# Editing a nanobody against a DUF4180 protein

The target was a DUF4180 domain-containing protein from uncultured Porphyromonas sp.

Target: MKVQTHQVGGRLLAEILSDQVILGTVEDALDLIGNMSYQGFDGVMVYEHNVPPEFFVLRNRLAGEILQKFAQYALSLTLIGDFGPYASPSLRDFIRESNARGQIRFVSTLEEALR

Starting nanobody, numbered sequentially along the chain: QVQLVESGGGLVQAGGSLRLSCAASGNIDSINVMGWYRQTPGSQRELVATIPRKNYDNAGNTNYVDSVKGRFTISGDNAKNTVYLQMSSLKPEDTAVYYCNLLAKLRRGGKAYEYWGQGTQVTVSS

In silico complex, binder last:
Amino acid sequence: MKVQTHQVGGRLLAEILSDQVILGTVEDALDLIGNMSYQGFDGVMVYEHNVPPEFFVLRNRLAGEILQKFAQYALSLTLIGDFGPYASPSLRDFIRESNARGQIRFVSTLEEALR
Amino acid sequence: QVQLVESGGGLVQAGGSLRLSCAASGNIDSINVMGWYRQTPGSQRELVATIPRKNYDNAGNTNYVDSVKGRFTISGDNAKNTVYLQMSSLKPEDTAVYYCNLLAKLRRGGKAYEYWGQGTQVTVSS
């Protein structure tokens, strides 16, 4: 798994460069969190294709469990992609609230993720 | 099997100090993160402090909840697989069960797993 390092102000952010699903399970999330935290990253950026489509189906709780682990270990997560195809009123509200908190962000470009 | 052994909890007057320790034992290949969490009845477990393994010898990427900054210090000892929480200027609102947490790999090339201690009570009287 390839990682690009970005330093933004006083924060070190990891961009995951992979064509694969990286966050498919809670166990995958713990592994990523452990590796990135050990290396001293403050946050991780993944692309939309790095999560399974089920991630955006909020009733299956997969996203909630994964995102709770990032919050638990104080590692930020940014998802980069086009979330319009998944849009539902509940997902749109979740994204708005999550972006307002800032721990978990949904953005459309890498430039936006680095702000 | 991995075991987390917590110590150092107890009853202390407001303004006092305590030092919590948590030693990880078992067949562990590498420790990724250790930390302290606390919980009061009726609430979710709250992060207190975390320290990645790479920062055990210095304070680099440690994290603290805002309410304990300046009063609590997390540190670790790589040789002993042990993390400490030095708690100073204790307040009644710090009363909680404190849990040790570990994210570690049991074998090279394996996945990381999450482990929790049994908890130690800290009670701060006014």
């Amino acid at each position: 798994m390839k990682v690009q390092t970005h330093q933004v102000g006083g924060r070190l952010l990891a961009e995951i460069l992979s064509d694969q699903v990286i966050l498919g399970t809670v166990e995958d999330a713990l592994d990523l969190i452990g590796n990135m935290s050990y290396q001293g990253f403050d946050g991780v950026m993944v692309y939309e294709h790095n999560v399974p489509p089920e991630f955006f189906v909020l009733r299956n709780r997969l996203a909630g469990e994964i995102l709770q682990k990032f919050a638990q270990y104080a590692l930020s997560l940014t998802l980069i992609g086009d979330f319009g195809p998944y849009a539902s009123p509940s997902l749109r509200d979740f994204i708005r609230e999550s972006n307002a908190r800032g721990q978990i962000r949904f953005v459309s470009t890498l430039e936006e993720a680095l702000r | 099997q991995v075991q987390l052994v917590e110590s150092g909890g107890g009853l202390v007057q407001a303004g006092g100090s305590l030092r919590l320790s948590c030693a990880a034992s078992g067949n562990i290949d590498s420790i990724n993160v250790m930390g302290w969490y606390r919980q009061t009845p009726g609430s979710q477990r709250e992060l207190v402090a975390t320290i990645p393994r790479k920062n055990y010898d210095n304070a680099g990427n440690t994290n603290y909840v805002d309410s304990v900054k300046g009063r609590f210090t997390i540190s670790g000892d790589n040789a002993k697989n042990t993390v400490y929480l030095q708690m100073s200027s204790l307040k009644p609102e710090d009363t909680a069960v404190y849990y040790c947490n570990l994210l570690a790999k049991l074998r090279r090339g394996g996945k990381a797993y999450e482990y929790w201690g049994q908890g130690t009570q800290v009670t701060v009287s006014s």

Every structure and change in binding here was predicted, and none was measured.

## CDR3 and CDR1 against the target's helices

The first mutant was N101D+K111N, both in the nanobody's CDR3. N101 had rested against target Y73 and hydrogen-bonded to it, while K111 had formed a salt bridge with target D28. The predicted effect was negative.

D101 kept its contacts, but N111 lay against target D31 with no salt bridge, and binder W116 lost its packing against target Q72. Making the loop more negative near these aspartates may have been costly.

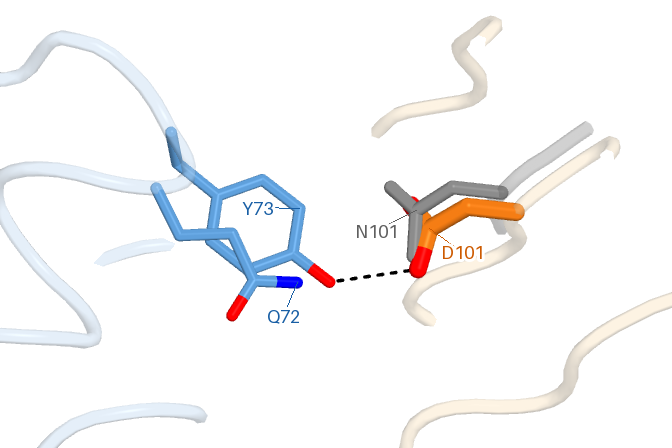
N101D beside target Q72 and Y73, with the old side chain gray, the new one orange and target residues blue. These views use one predicted model apiece and draw its polar contacts as dashes; only those that persist from model to model count as bonds in the text.

Next came I31M+N32G+E114D. In CDR1, I31 had grazed target Y38, and N32 had hydrogen-bonded to the backbone of target G34. E114 had paired with target K69 and hydrogen-bonded to Q72 and Y73. This was a far poorer predicted binder, with no reliable placement on the target. Aspartate may have been too short to reach glutamate's partners, though glycine could also have loosened CDR1.

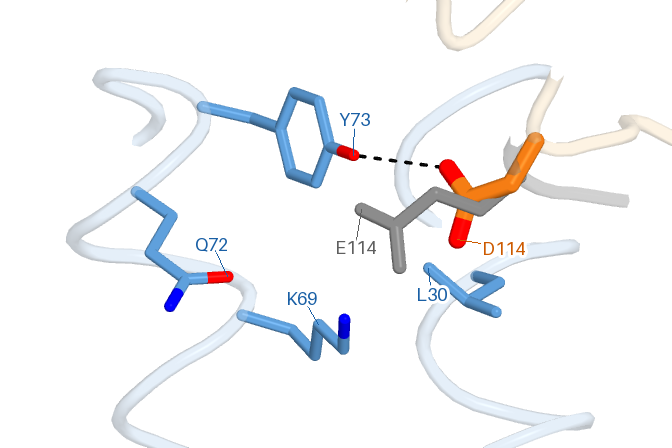
E114D with target L30, K69, Q72 and Y73.

N32R+L103F+K105G changed N32 again, along with L103, which had nestled among target L30, I33, G34 and Y73, and K105, which had hydrogen-bonded to target N35. The set was predicted to be very harmful. No trustworthy complex emerged, so crowding by the larger arginine and phenylalanine was only a possible explanation.

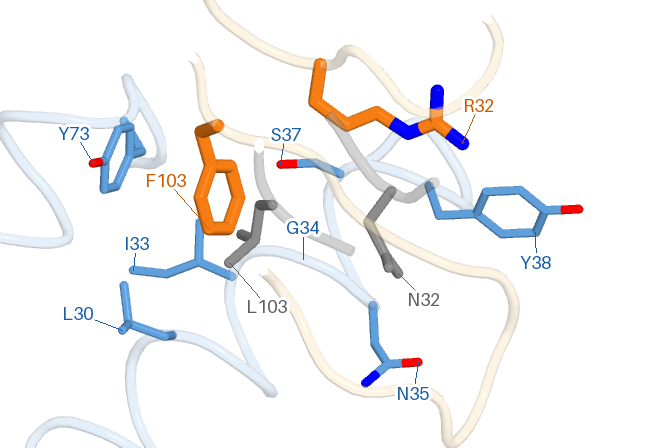
L103F and N32R with target L30, I33, G34, Y38 and Y73.

I31R+V33L+L102I altered residues that had only brushed the target: I31 at Y38, V33 at S37 and Y73, and L102 at Y73. It was a poorer predicted binder than the current lead, still the starting design.

R31 gained a hydrogen bond to target Y38 and L33 pressed against target Y73, but I102 made no steady contact. Binder N32, P52 and K54 also lost packing against target G34, S37 and Q39, respectively. Those losses may have outweighed the local gains.

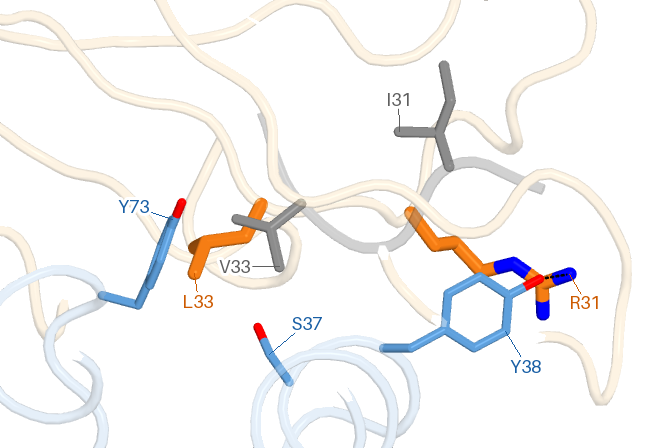
V33L and I31R with target S37, Y38 and Y73.

In L102K+A112Q, the lightly engaged L102 changed together with A112, whose backbone had hydrogen-bonded to target D31. Here the predicted effect was strongly negative, and the binding geometry was uncertain. Glutamine could in principle make the same backbone bond, so its bulk, or the new charge at 102, may have disturbed the loop.

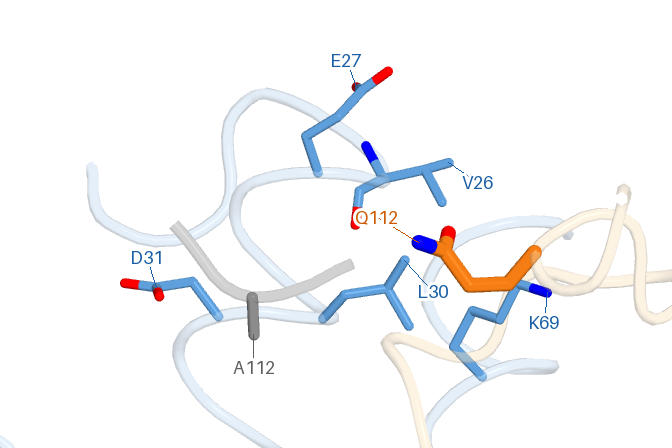
A112Q, laid onto the earlier design's pose, with target E27, L30, D31 and K69.

L103F+K111S+A112L replaced the nestled leucine and the partners of target D28 and D31. It too was predicted to be very harmful, leaving no dependable contacts to inspect. Both mutants carrying F103 fared badly, which suggested limited room for a ring, although neither isolated that edit.

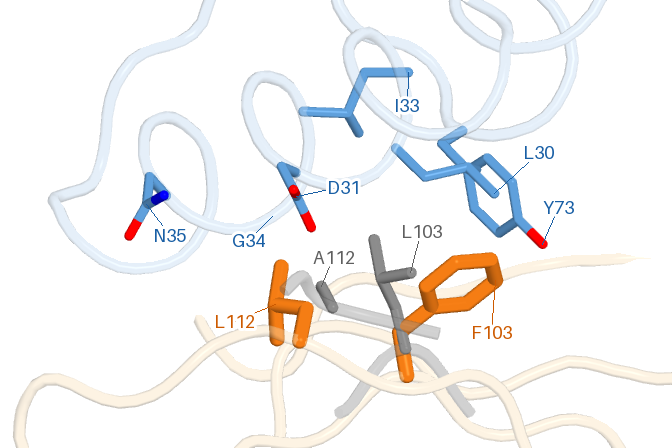
L103F and A112L with target L30, D31, I33, G34 and Y73.

G110N+E114Y involved a glycine that had skimmed target D31 and the glutamate paired with target K69. The result was a much poorer predicted binder that could not be placed with confidence. Tyrosine lacks the charge for that salt bridge, a plausible cause.

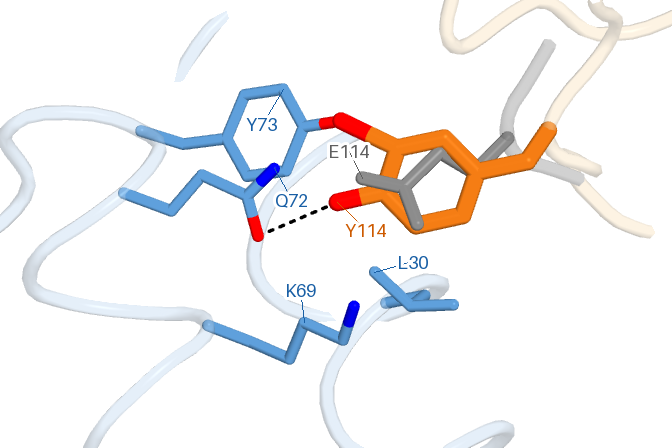
E114Y with target L30, K69, Q72 and Y73.

L103I+E114F edited two residues that had both leaned on target Y73. Its predicted effect was sharply negative, with no convincing bound arrangement. Phenylalanine could supply neither glutamate's charge nor its hydrogen bonds, and isoleucine, branching nearer the backbone, may have fitted leucine's space badly.

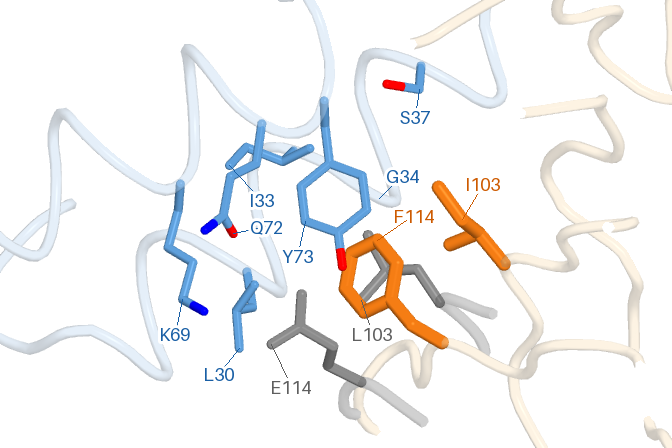
E114F and L103I with target L30, I33, K69, Q72 and Y73.

## Around the target's N35, Y38 and Y73

S30R+V33F was again made from the starting design, where S30 had no steady partner and V33 had only grazed target S37 and Y73. The pair was predicted to be helpful, and this mutant became the current lead.

R30 hydrogen-bonded to target N35 and lay against Y38, while F33 met the ring of target Y73. Binder N32 also reached target Y38, although K54 lost its bond to the backbone of target Q39. The larger side chains probably spanned gaps that serine and valine had left open.

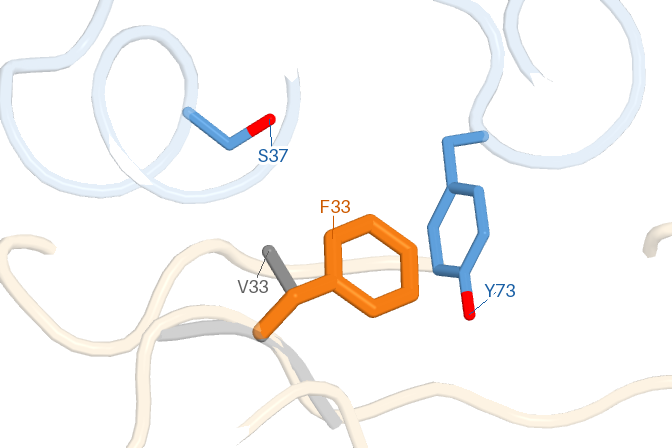
V33F with target S37 and Y73.

On that background came N32Q+K54R. N32 had been touching target G34 and Y38, and K54, in CDR2, just Y38. This was a better predicted binder, and both edits were kept.

Q32 retained its packing and added a hydrogen bond to target N35. R54 extended along target Y38, Q39 and G40, restoring the bond to the Q39 backbone. Each edit preserved polar character while adding reach, which likely suited these partners.

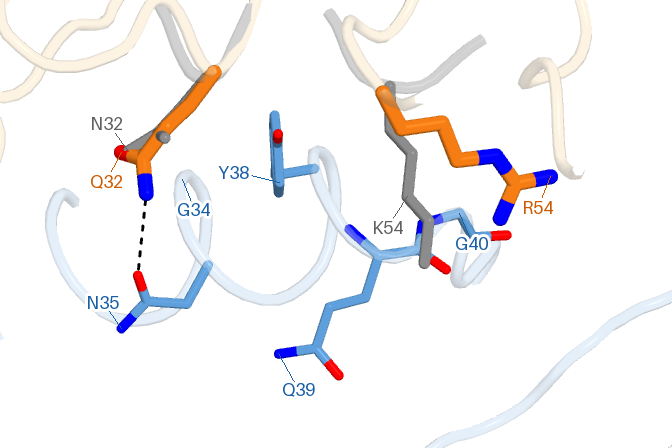
N32Q and K54R with target G34, N35, Y38, Q39 and G40.

Q32R+R53T+L103R replaced that glutamine, an arginine resting on target Y38, and the leucine beside target L30 and Y73. Against the current lead, the predicted effect was strongly negative, and no credible complex was found. Burying a charge in leucine's nonpolar site was one likely problem.

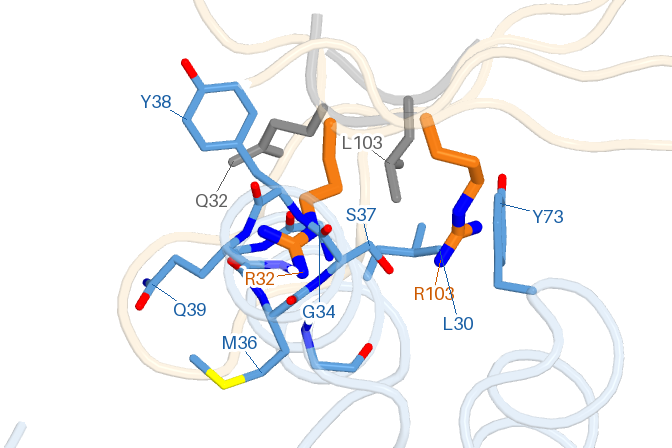
Q32R and L103R, laid onto the earlier design's pose, with target L30, G34, N35, Y38 and Y73.

I31L+R54M changed I31, still at the edge of target Y38, and the arginine spanning target Y38 to G40. These edits were predicted to be harmful.

L31 stayed peripheral, and M54 kept only the contact with target Y38, although binder E114 gained packing against target L30. Methionine's side chain cannot donate a hydrogen bond to the target's backbone, which probably mattered.

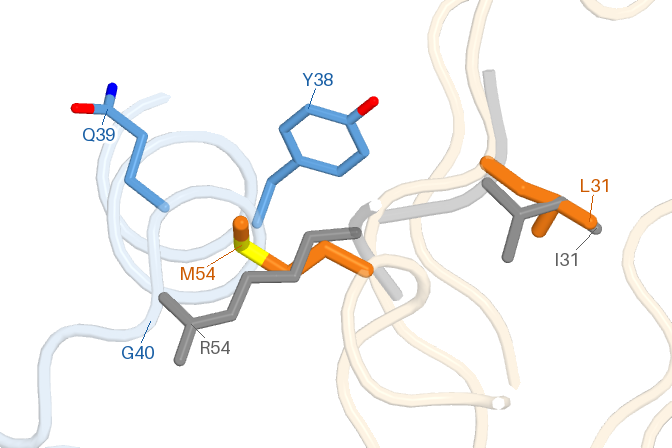
R54M and I31L with target Y38, Q39 and G40.

I31L+F33L+L103N repeated the edit at 31 and changed two nonpolar neighbors of target Y73. It gave a far poorer predicted binder whose position was unresolved. Removing a ring and introducing a polar amide may have undermined the hydrophobic packing there.

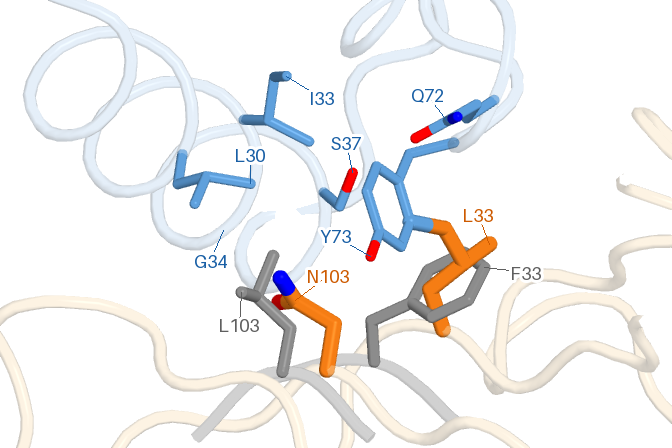
L103N and F33L with target L30, I33, G34, S37 and Y73.

Then came I31F+Q32Y+K111T. In the current lead, I31 and K111 only brushed target Y38 and D31, respectively, while Q32 contacted target G34, N35 and Y38. The predicted effect was positive, and all three edits were carried forward.

F31 remained peripheral. Y32 kept glutamine's contacts and added packing against target N35, and T111 hydrogen-bonded to target D31. Binder F33 spread onto target I33 and S37, while binder R54 and N101 lost some packing. Tyrosine's broad ring and threonine's hydroxyl may both have contributed.

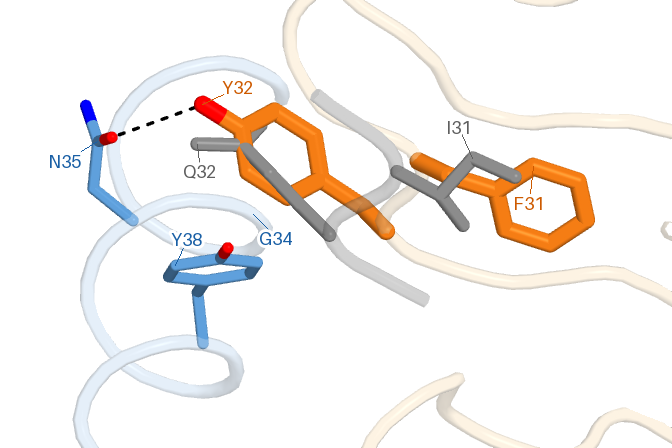
Q32Y and I31F with target G34, N35 and Y38.

## CDR2 and the target's G40–D42 loop

P52E+R54P changed a proline that grazed target S37 and an arginine that by now lay against target G40, hydrogen-bonded to the S37 and F41 backbones, and formed a salt bridge with D42. The combination was predicted to be very harmful.

E52 still only grazed target S37, and P54 had no steady partner. Binder R53 and Y56 gained contacts, but binder T50, N61 and N63 lost hydrogen bonds. Proline could not replace arginine's charge or hydrogen-bond donors, and the interface appeared to shift.

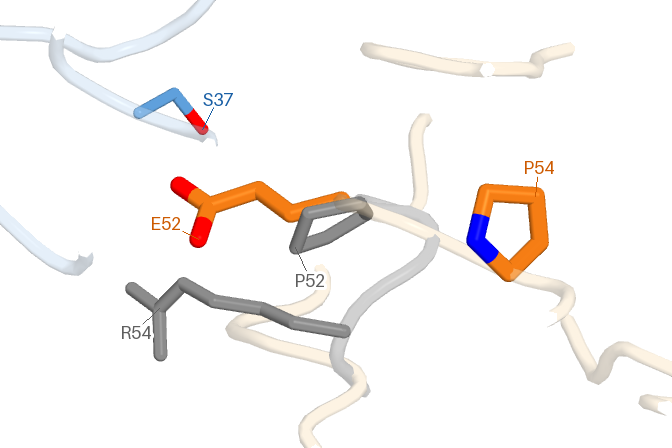
R54P and P52E near target S37, with the old binder laid onto the new pose.

## The interface as a whole

The best design, a far better predicted binder than the start, carried S30R+I31F+N32Y+V33F+K54R+K111T.

Its sequence was: QVQLVESGGGLVQAGGSLRLSCAASGNIDRFYFMGWYRQTPGSQRELVATIPRRNYDNAGNTNYVDSVKGRFTISGDNAKNTVYLQMSSLKPEDTAVYYCNLLAKLRRGGTAYEYWGQGTQVTVSS

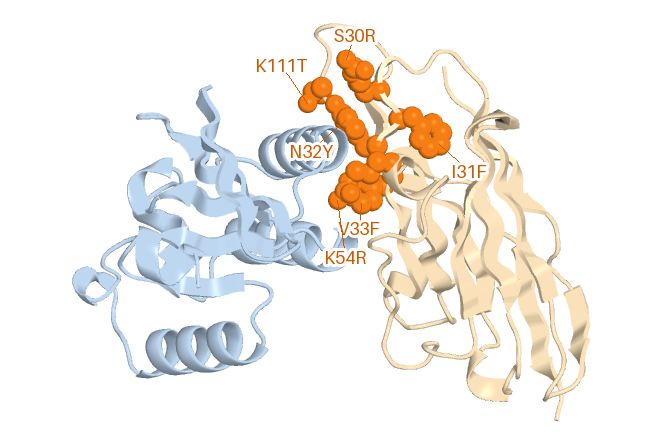
The final complex, with the target pale blue, the binder pale orange and side chains that differ from the start as orange spheres.

So what did this target want? Since edits always came in groups, each preference was an inference. Along the target's helical surface, the predictions favored large CDR1 side chains: arginine at 30, a hydrogen-bonding aromatic at 32 and phenylalanine at 33. They also favored arginine at binder position 54, facing exposed backbone and target D42, and a small hydroxyl-bearing residue at 111, facing target D31.

Elsewhere in CDR3, the predictions favored keeping L103 for nonpolar packing, a small A112, and E114 for its reach to target K69. They argued against reshaping that leucine or making it polar, shortening or neutralizing that glutamate, and removing the hydrogen-bond donors at binder position 54.